# Nanobody design against the sulfur carrier protein ThiS

ThiS is a small bacterial protein that carries sulfur for thiamine biosynthesis. The binder was a 126-residue nanobody (VHH), numbered here sequentially along its chain rather than by an antibody scheme.

Target sequence: MIELTVNGTPKPLPAPCVLRKALDELGFQGRHFAVAINGRFVPRHQYEAFHIEGGEALEVLSPMQGG

Starting nanobody: QVQLQESGGGLVQAGGSLRLSCAASGNIGSILVVGWYRQAPGKERELVASILSNGRTYYADSVKGRFTISRDNAKNTVYLQMNSLKPEDTAVYYCAAIDMNRGSGYIGEPEAYDYWGQGTQVTVSS

Computed backbone of the complex, before any changes:
């Protein structure tokens, strides 16, 4: 078990994994969001390579919609 | 492509309040973060406050408890309520935004921001 924060809320994961798998486990699917980890954006093409080890602060951001 | 227009600046006595507005127009459907920066003469531009699309907010230590950032989605406007103003708050205040299509870099650094307003002067007299 590891823990990270997602949009300010603590969330558990079973084990360390790449960001793509972490997002799937957390229920974030599709392409209409961007991810920042510890305040730094991770480009989408790096989701399969960025390793989540526990303790990270994830911001999963969808656009601010006006209108 | 996105235009940001600040308003609400002016001259105010120490201890007073001002509310700055940042109105966004253009292709705003991809904005992820709006932030307020300030720059005093001879100093570097510094982050004052930011609001993320998920609703989370961040403040510089120097303004915590005195400034509040908020958003009105219906008006596409972000506000900075500034209370208990001090002469040290005197600066040009800039609104800035991060676009999802370019999302790169560190959210706390000005290099991550794609759009900037022209700035509004805030002067706090003793």

The site on ThiS combined strand residues A34, A36 and E59 to L61 with loop residues N7, G8, H32, F33, N38 to F41 and S62 to Q65. It offered a hydrophobic surface around F41, L61, P63 and M64, along with an acidic E59 and a basic R40.

Every structure and outcome here reflects a computed view of the interface, not a laboratory measurement. A script chose the substitutions, and each candidate was built on and compared with the parent, the best design up to that point.

## 1. I51→F + Y106→R

I51 in CDR2 only grazed target M64, while Y106 in CDR3 lay against target G39 and R40. The calculation favored this candidate, and it became the parent.

F51 still only grazed M64. R106 kept contact with target R40 despite their shared positive charge and hydrogen-bonded to the target backbone at N38, while binder I107 lost its packing against target G39. The new bond may have outweighed the repulsion, although neither substitution was tested alone.

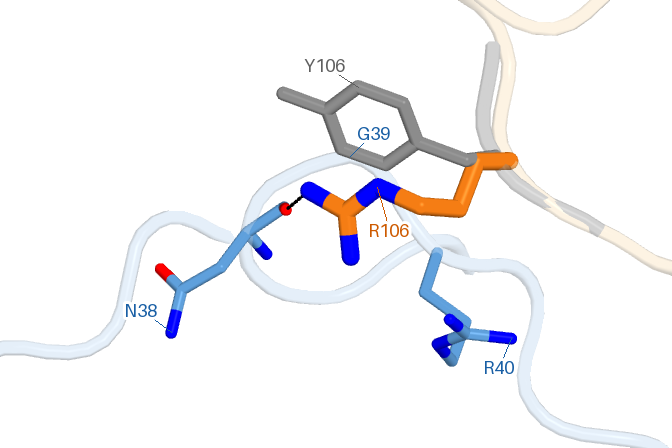
Y106→R near target N38, G39 and R40, with the old side chain gray, the new one orange and target residues blue. The close-ups each come from a single predicted structure, whose polar contacts are dashed; the description keeps to bonds found in a majority of the models.

## 2. I107→R

I107 in CDR3 rested on target F41 and made a backbone hydrogen bond with target G39. Arginine here was disfavored, so the parent stayed.

R107 kept the backbone bond and formed a salt bridge with target E59, but both it and binder L32 lost contact with target F41. The charge pair apparently did not make up for the lost hydrophobic cover on that ring.

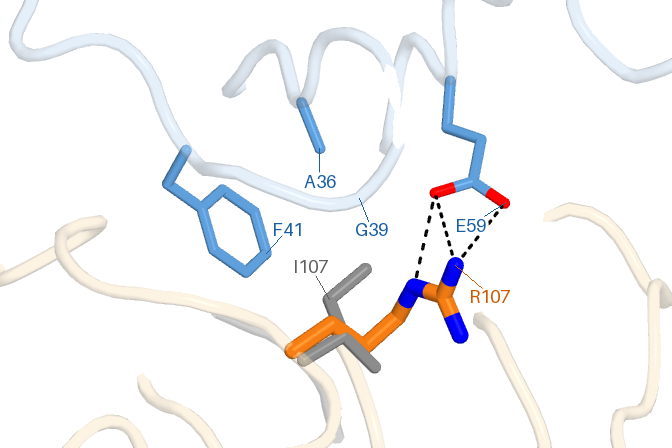
I107→R with target A36, G39, F41 and E59.

## 3. L32→I

L32 in CDR1 sat against target F41, L61, S62 and P63. The change to its isomer was favored by the calculation and carried forward.

I32 held the same contacts except P63, and binder I107 now reached target A36. Branching closer to the backbone probably let these hydrophobic side chains settle more snugly around target F41.

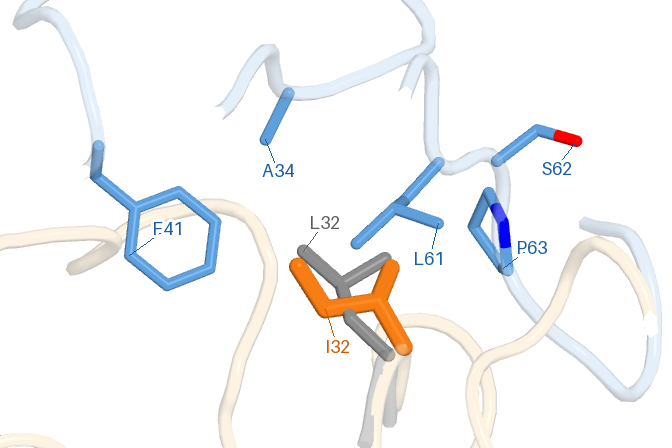
L32→I among target A34, F41, L61, S62 and P63.

## 4. N54→G + G105→L

N54 in CDR2 hydrogen-bonded to target N7 and E59 and leaned on target L61. G105 in CDR3 paired its backbone with that of target F41. Together the substitutions were strongly disfavored, and both were dropped.

G54 had no side chain to make the hydrogen bonds and merely brushed L61, whereas L105 kept its backbone pairing. Binder I28 also left target Q65, and binder I32 left target S62. Losing the asparagine's bonds was the likeliest cause, though leucine may have strained a backbone suited to glycine.

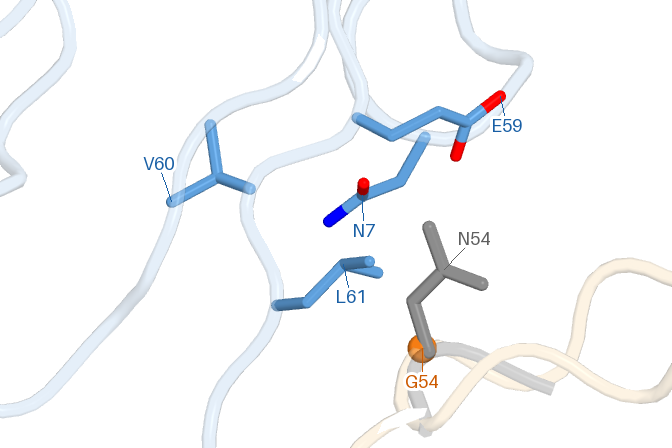
N54→G beside target N7, E59, V60 and L61.

## 5. N54→D + R106→Y

Binder N54 bridged target N7 and E59, and binder R106 bonded to the target backbone at N38. The calculation strongly disfavored replacing them, leaving the parent in place.

D54 lost the hydrogen bonds, and Y106 lay against target G39 and R40 without the N38 bond. Nearby contacts shifted, with binder R56 bonding to target N7 and binder R71 to the backbone of target Q65. Aspartate lacks asparagine's amide donor and would be expected to repel target E59, but the reversion at 106 may have shared the blame.

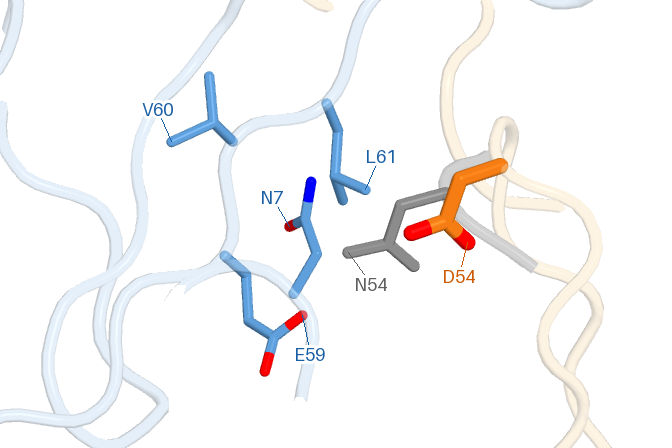
N54→D beside target N7, E59, V60 and L61.

## 6. G29→F

G29 in CDR1 made only glancing contact with target P63 and Q65. Phenylalanine was neither favored nor disfavored, and it was not adopted.

The ring lay against target Q65. Covering a flexible polar side chain near the end of the target's chain probably added little.

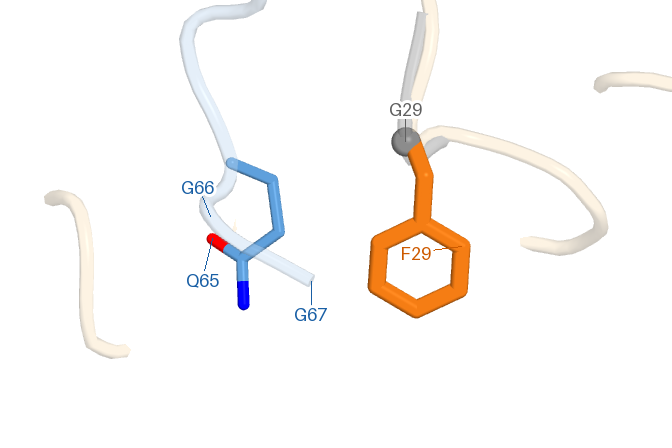
G29→F near target Q65, G66 and G67.

## 7. G29→L + M100→V

Binder G29 skimmed target P63 and Q65, while M100 in CDR3 nestled against target H32, F33 and P63. This pair left the assessment essentially unchanged, and the parent remained.

L29 only brushed target P63 and M64. V100 gave up H32 but kept F33 and P63, and its backbone bonded to target R44. Binder N101 also bonded to R44, binder R102 reached target F41 and binder I32 regained target P63, while binder I28 left target Q65. The gains and losses seemed to cancel.

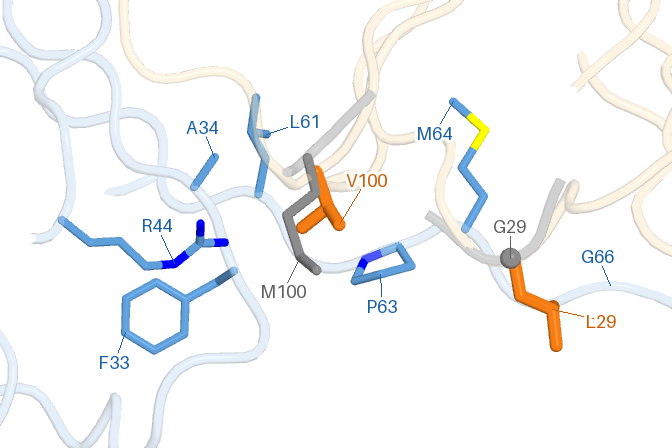
G29→L + M100→V with target F33, R44, P63, M64 and their neighbors.

## 8. I107→R

In the current parent, binder I107 touched target A36 as well as F41 and kept its backbone bond to target G39. As before, the calculation disfavored arginine, and it was discarded.

R107 abandoned A36 and F41 for a salt bridge with target E59. Binder N54 and R56 lost their own hydrogen bond and salt bridge to E59, suggesting that the arginine competed for a carboxylate that already had partners.

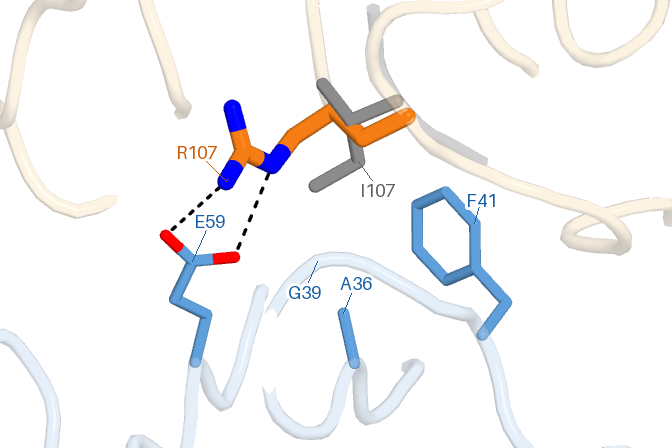
I107→R with target A36, G39, F41 and E59.

## 9. I31→M + I32→F

I31 in CDR1 made a backbone hydrogen bond with target M64, and binder I32 touched target F41, L61 and S62. The candidate was heavily disfavored and went no further.

M31 had no lasting contact with the target. F32 lay against target L61, S62 and P63 but missed F41, and binder I107 lost target A36. The larger ring may have displaced CDR1, although the effects of the two substitutions could not be separated.

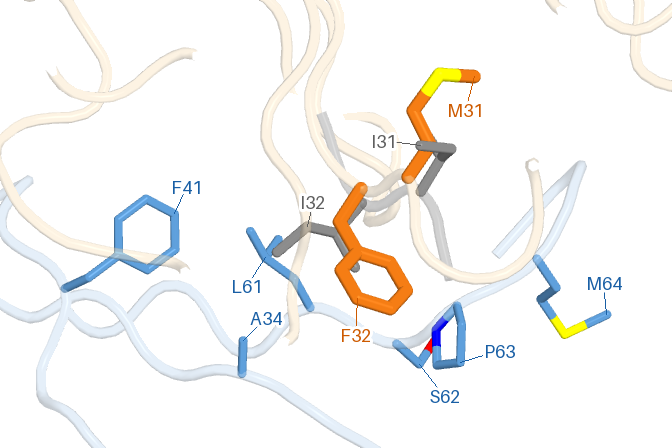
I31→M + I32→F with target F41, L61, S62, P63 and M64.

## 10. I32→L + M100→A

Binder I32 covered target F41, L61 and S62, and binder M100 covered target H32, F33 and P63. By a wide margin, the calculation favored the parent over this candidate.

L32 regained target P63, but binder I107 lost target A36 and binder I28 lost target Q65. A100 left H32 and F33 and only skimmed P63. Leucine had already fared worse than isoleucine at 32, and alanine probably added to the cost by leaving a hydrophobic patch uncovered.

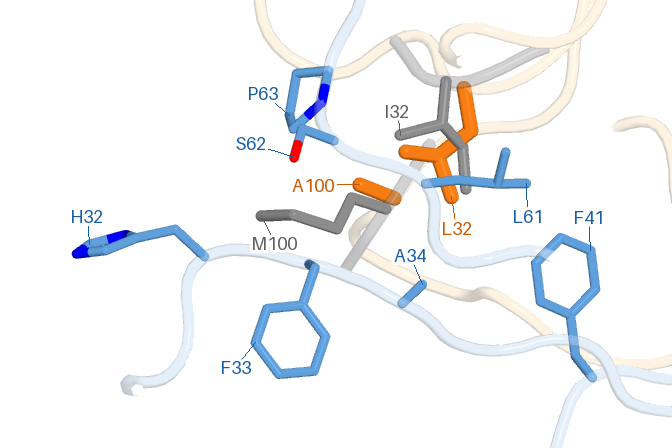
I32→L + M100→A with target H32, F33, F41, L61 and P63.

## 11. I31→W

Binder I31 engaged the target through its backbone bond to M64. Tryptophan was disfavored by the calculation and was not kept.

W31 preserved that bond and added no contact, so the contacts did not explain the result. Isoleucine may help shape the CDR1 loop in a way that bulkier or more flexible residues do not.

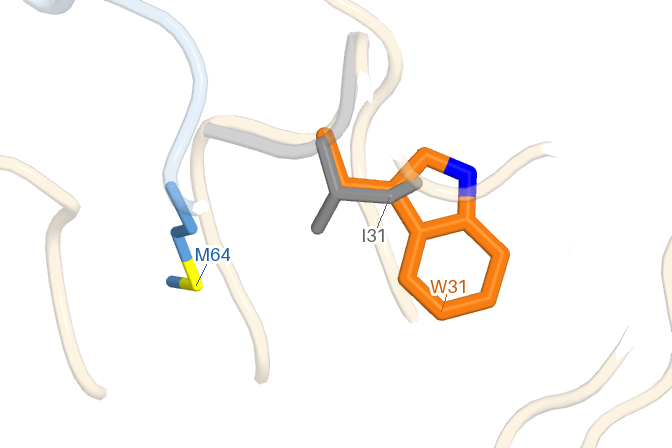
I31→W next to target M64.

## 12. V33→I

V33 in CDR1 was just within reach of target L61 and M64. The calculation showed no real preference for isoleucine, so valine stayed.

I33 made fuller contact with L61. That leucine was already flanked by binder I32, L52 and N54, which may explain why an extra methylene group mattered little.

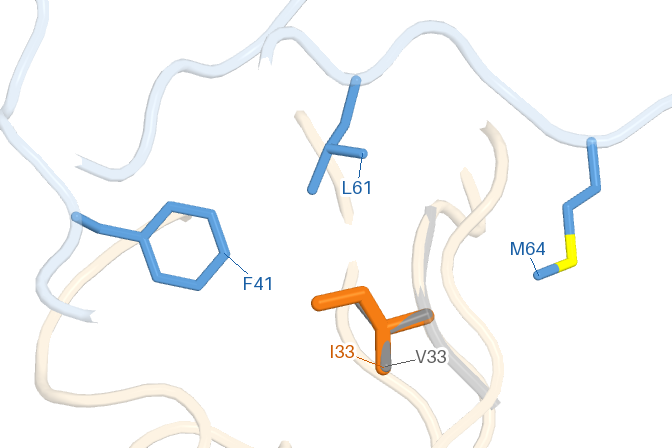
V33→I near target F41, L61 and M64.

## 13. I28→F + R56→A

I28 in CDR1 rested against target Q65. R56 in CDR2 lay across target N7 and G8 and formed a salt bridge with target E59. The combination was disfavored and set aside.

A56 no longer engaged the target. F28 moved to target G66 and G67, binder N76 met G66, and binder R71 bonded to the target backbone at Q65. Contacts with this presumably mobile tail seemed a poor exchange for the salt bridge.

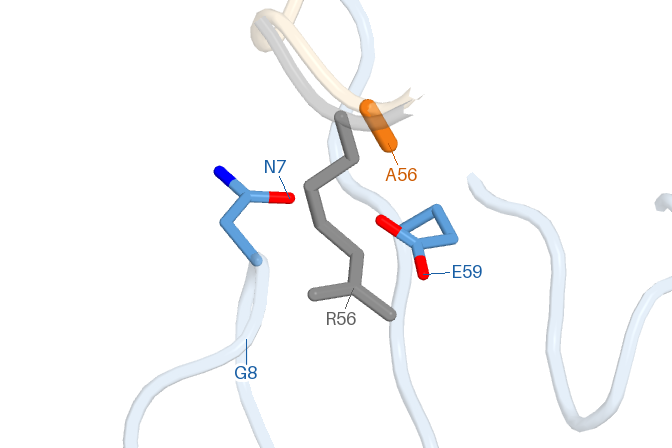
R56→A beside target N7, G8 and E59.

## 14. G29→F + S30→H + G103→A

In CDR1, G29 lightly touched target P63 and Q65, and S30 lightly touched P63. G103 in CDR3 grazed target F41. This candidate was favored by the calculation, and all three substitutions passed into the new parent.

F29 lay against Q65, H30 remained marginal at P63, and the methyl group of A103 met F41. Since G29→F alone had been neutral, the gain presumably involved the other changes. Extra cover on F41 or a stiffer CDR3 was plausible, but neither A103 nor H30 was isolated.

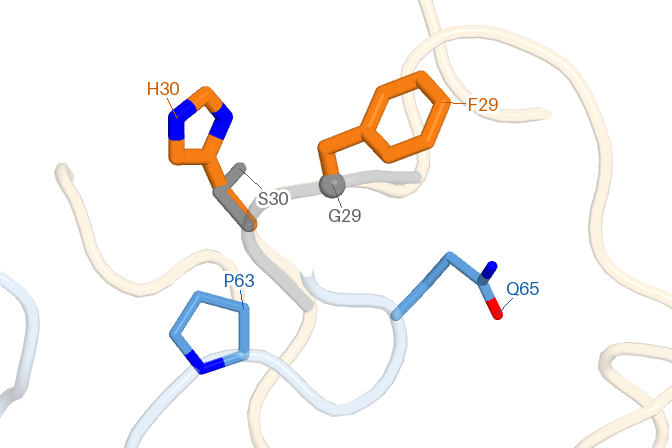
G29→F + S30→H near target P63 and Q65.

## 15. Y58→K + M100→L + N101→G

Y58 in CDR2 hydrogen-bonded to target E59, binder M100 touched target H32, F33 and P63, and binder N101 had no regular partner on the target. The result was about level with the parent, which was retained.

K58 only brushed E59, and G101 stayed clear of the target. L100 kept methionine's contacts and added target A34, while binder F29 left target Q65. Either the tyrosine's bond was dispensable or leucine's packing offset its loss.

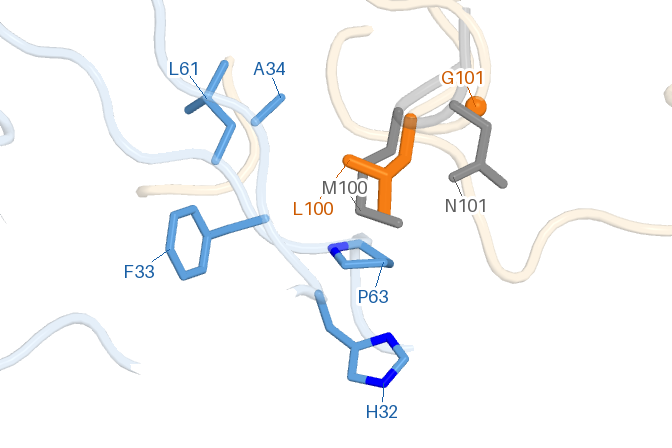
M100→L + N101→G with target H32, F33, A34, L61 and P63.

## 16. V33→N + M100→F + R106→F

Binder V33 skimmed target L61 and M64, and binder M100 sat on target H32, F33 and P63. Binder R106 touched target R40 and bonded to the target backbone at N38. The calculation came down strongly against this set, and none of it was kept.

N33 only grazed M64, and binder I32 lost target S62. F100 retained the old contacts and added target R44, including a backbone hydrogen bond. F106 stayed on R40 but could not bond to N38. That loss and a polar residue beside the hydrophobic surface were both possible causes.

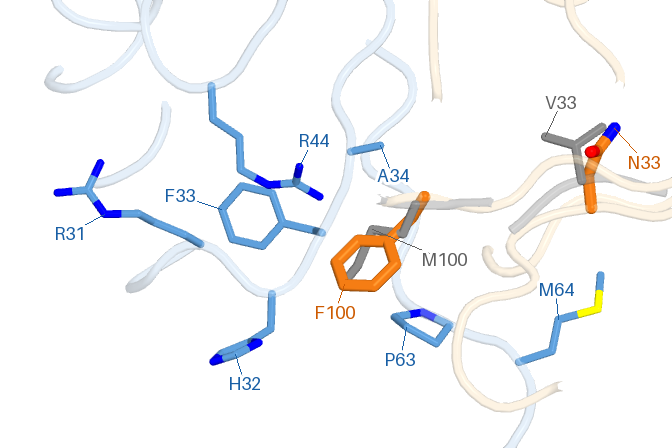
V33→N + M100→F with target H32, F33, R44, P63 and M64.

## 17. M100→F + R106→Y

Binder M100 again began against target H32, F33 and P63, and binder R106 against target N38 and R40. This aromatic pair was disfavored, and the parent stood.

F100 touched the same residues as methionine, while Y106 kept R40 but lost the N38 bond. Every candidate that put an aromatic residue back at 106 was disfavored, which suggested that arginine's bond was useful, though each also carried other changes.

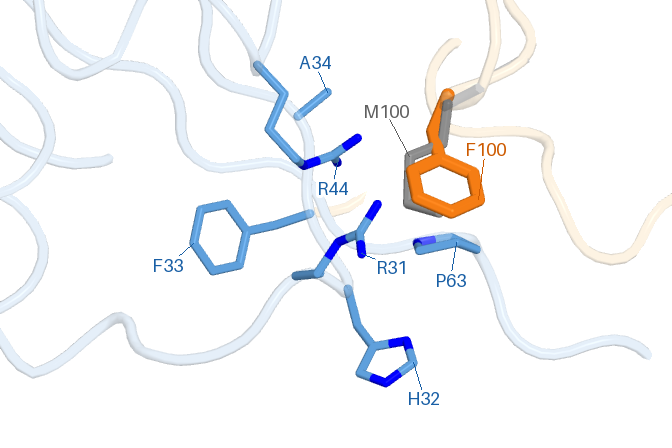
M100→F with target H32, F33, R44, P63 and their neighbors.

## 18. S53→I

S53 in CDR2 hydrogen-bonded to the target backbone at S62 and touched target M64. The calculation disfavored isoleucine, so serine was retained.

I53 pressed against target L61 and S62 with no hydroxyl to offer. CDR1 loosened as well: I31 lost its backbone bond to target M64, I32 lost target S62 and F29 lost target Q65. The bulkier side chain probably pushed this stretch of the target away.

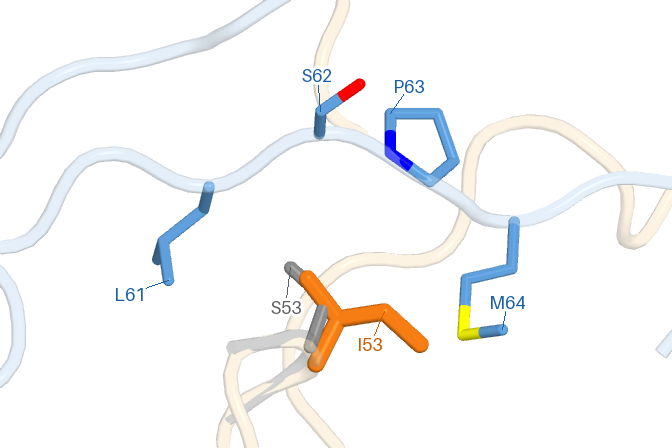
S53→I beside target L61, S62, P63 and M64.

## 19. A103→V

Binder A103 rested on target F41. Valine made no appreciable difference to the calculation, and alanine stayed.

V103 touched the same ring and nothing new, suggesting that a methyl group already supplied the useful contact.

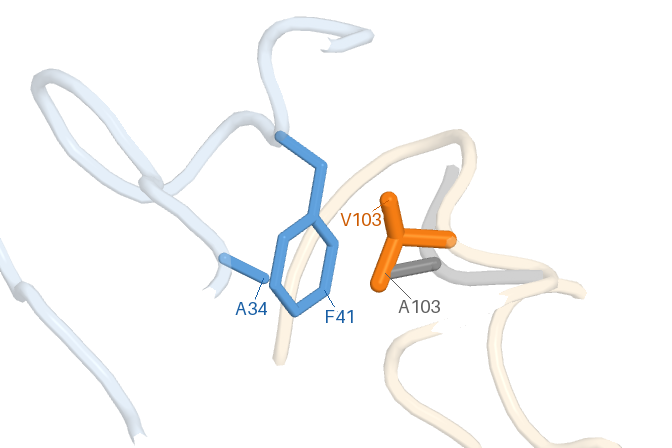
A103→V near target A34 and F41.

## The final design

The best design was candidate 14, which carried G29→F + S30→H + L32→I + I51→F + G103→A + Y106→R. The calculation strongly favored it over the starting nanobody and modelled its interface with confidence.

Final nanobody: QVQLQESGGGLVQAGGSLRLSCAASGNIFHIIVVGWYRQAPGKERELVASFLSNGRTYYADSVKGRFTISRDNAKNTVYLQMNSLKPEDTAVYYCAAIDMNRASGRIGEPEAYDYWGQGTQVTVSS

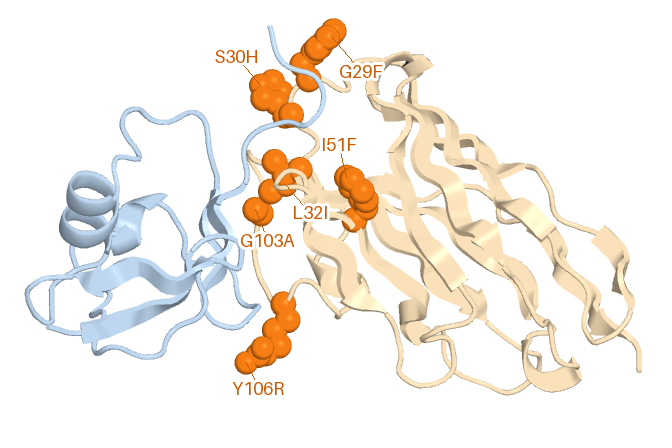
The final complex, with ThiS pale blue, the nanobody pale orange and the side chains that differ from the start shown as orange spheres.

## What ThiS wanted from a binder

The predictions favored aliphatic cover on the surface around target F41 and L61, supplied by binder I32, I98, A103 and I107. Isoleucine beat leucine at 32 and arginine at 107, while alanine and valine served equally at 103. On target F33 and P63, methionine, leucine and valine at binder position 100 all appeared workable, whereas alanine and phenylalanine occurred only in disfavored combinations.

Around that surface, the predictions favored well-placed hydrogen bonds: a small hydroxyl at binder 53 for the backbone of target S62, a neutral amide at 54 for target N7 and E59, and arginine at 106 for the backbone of target N38. Binder R56 supplied the salt bridge to E59. Only the preference at 53 was tested in isolation. Backbone pairings from binder I31, G105 and I107 to target M64, F41 and G39 completed the modelled interface.

The changes to avoid, by these predictions, were bulk at binder 31, 32 or 53, an acid facing target E59, and a competing arginine at 107. Simply adding contact with target Q65 and the tail beyond it brought no clear predicted benefit.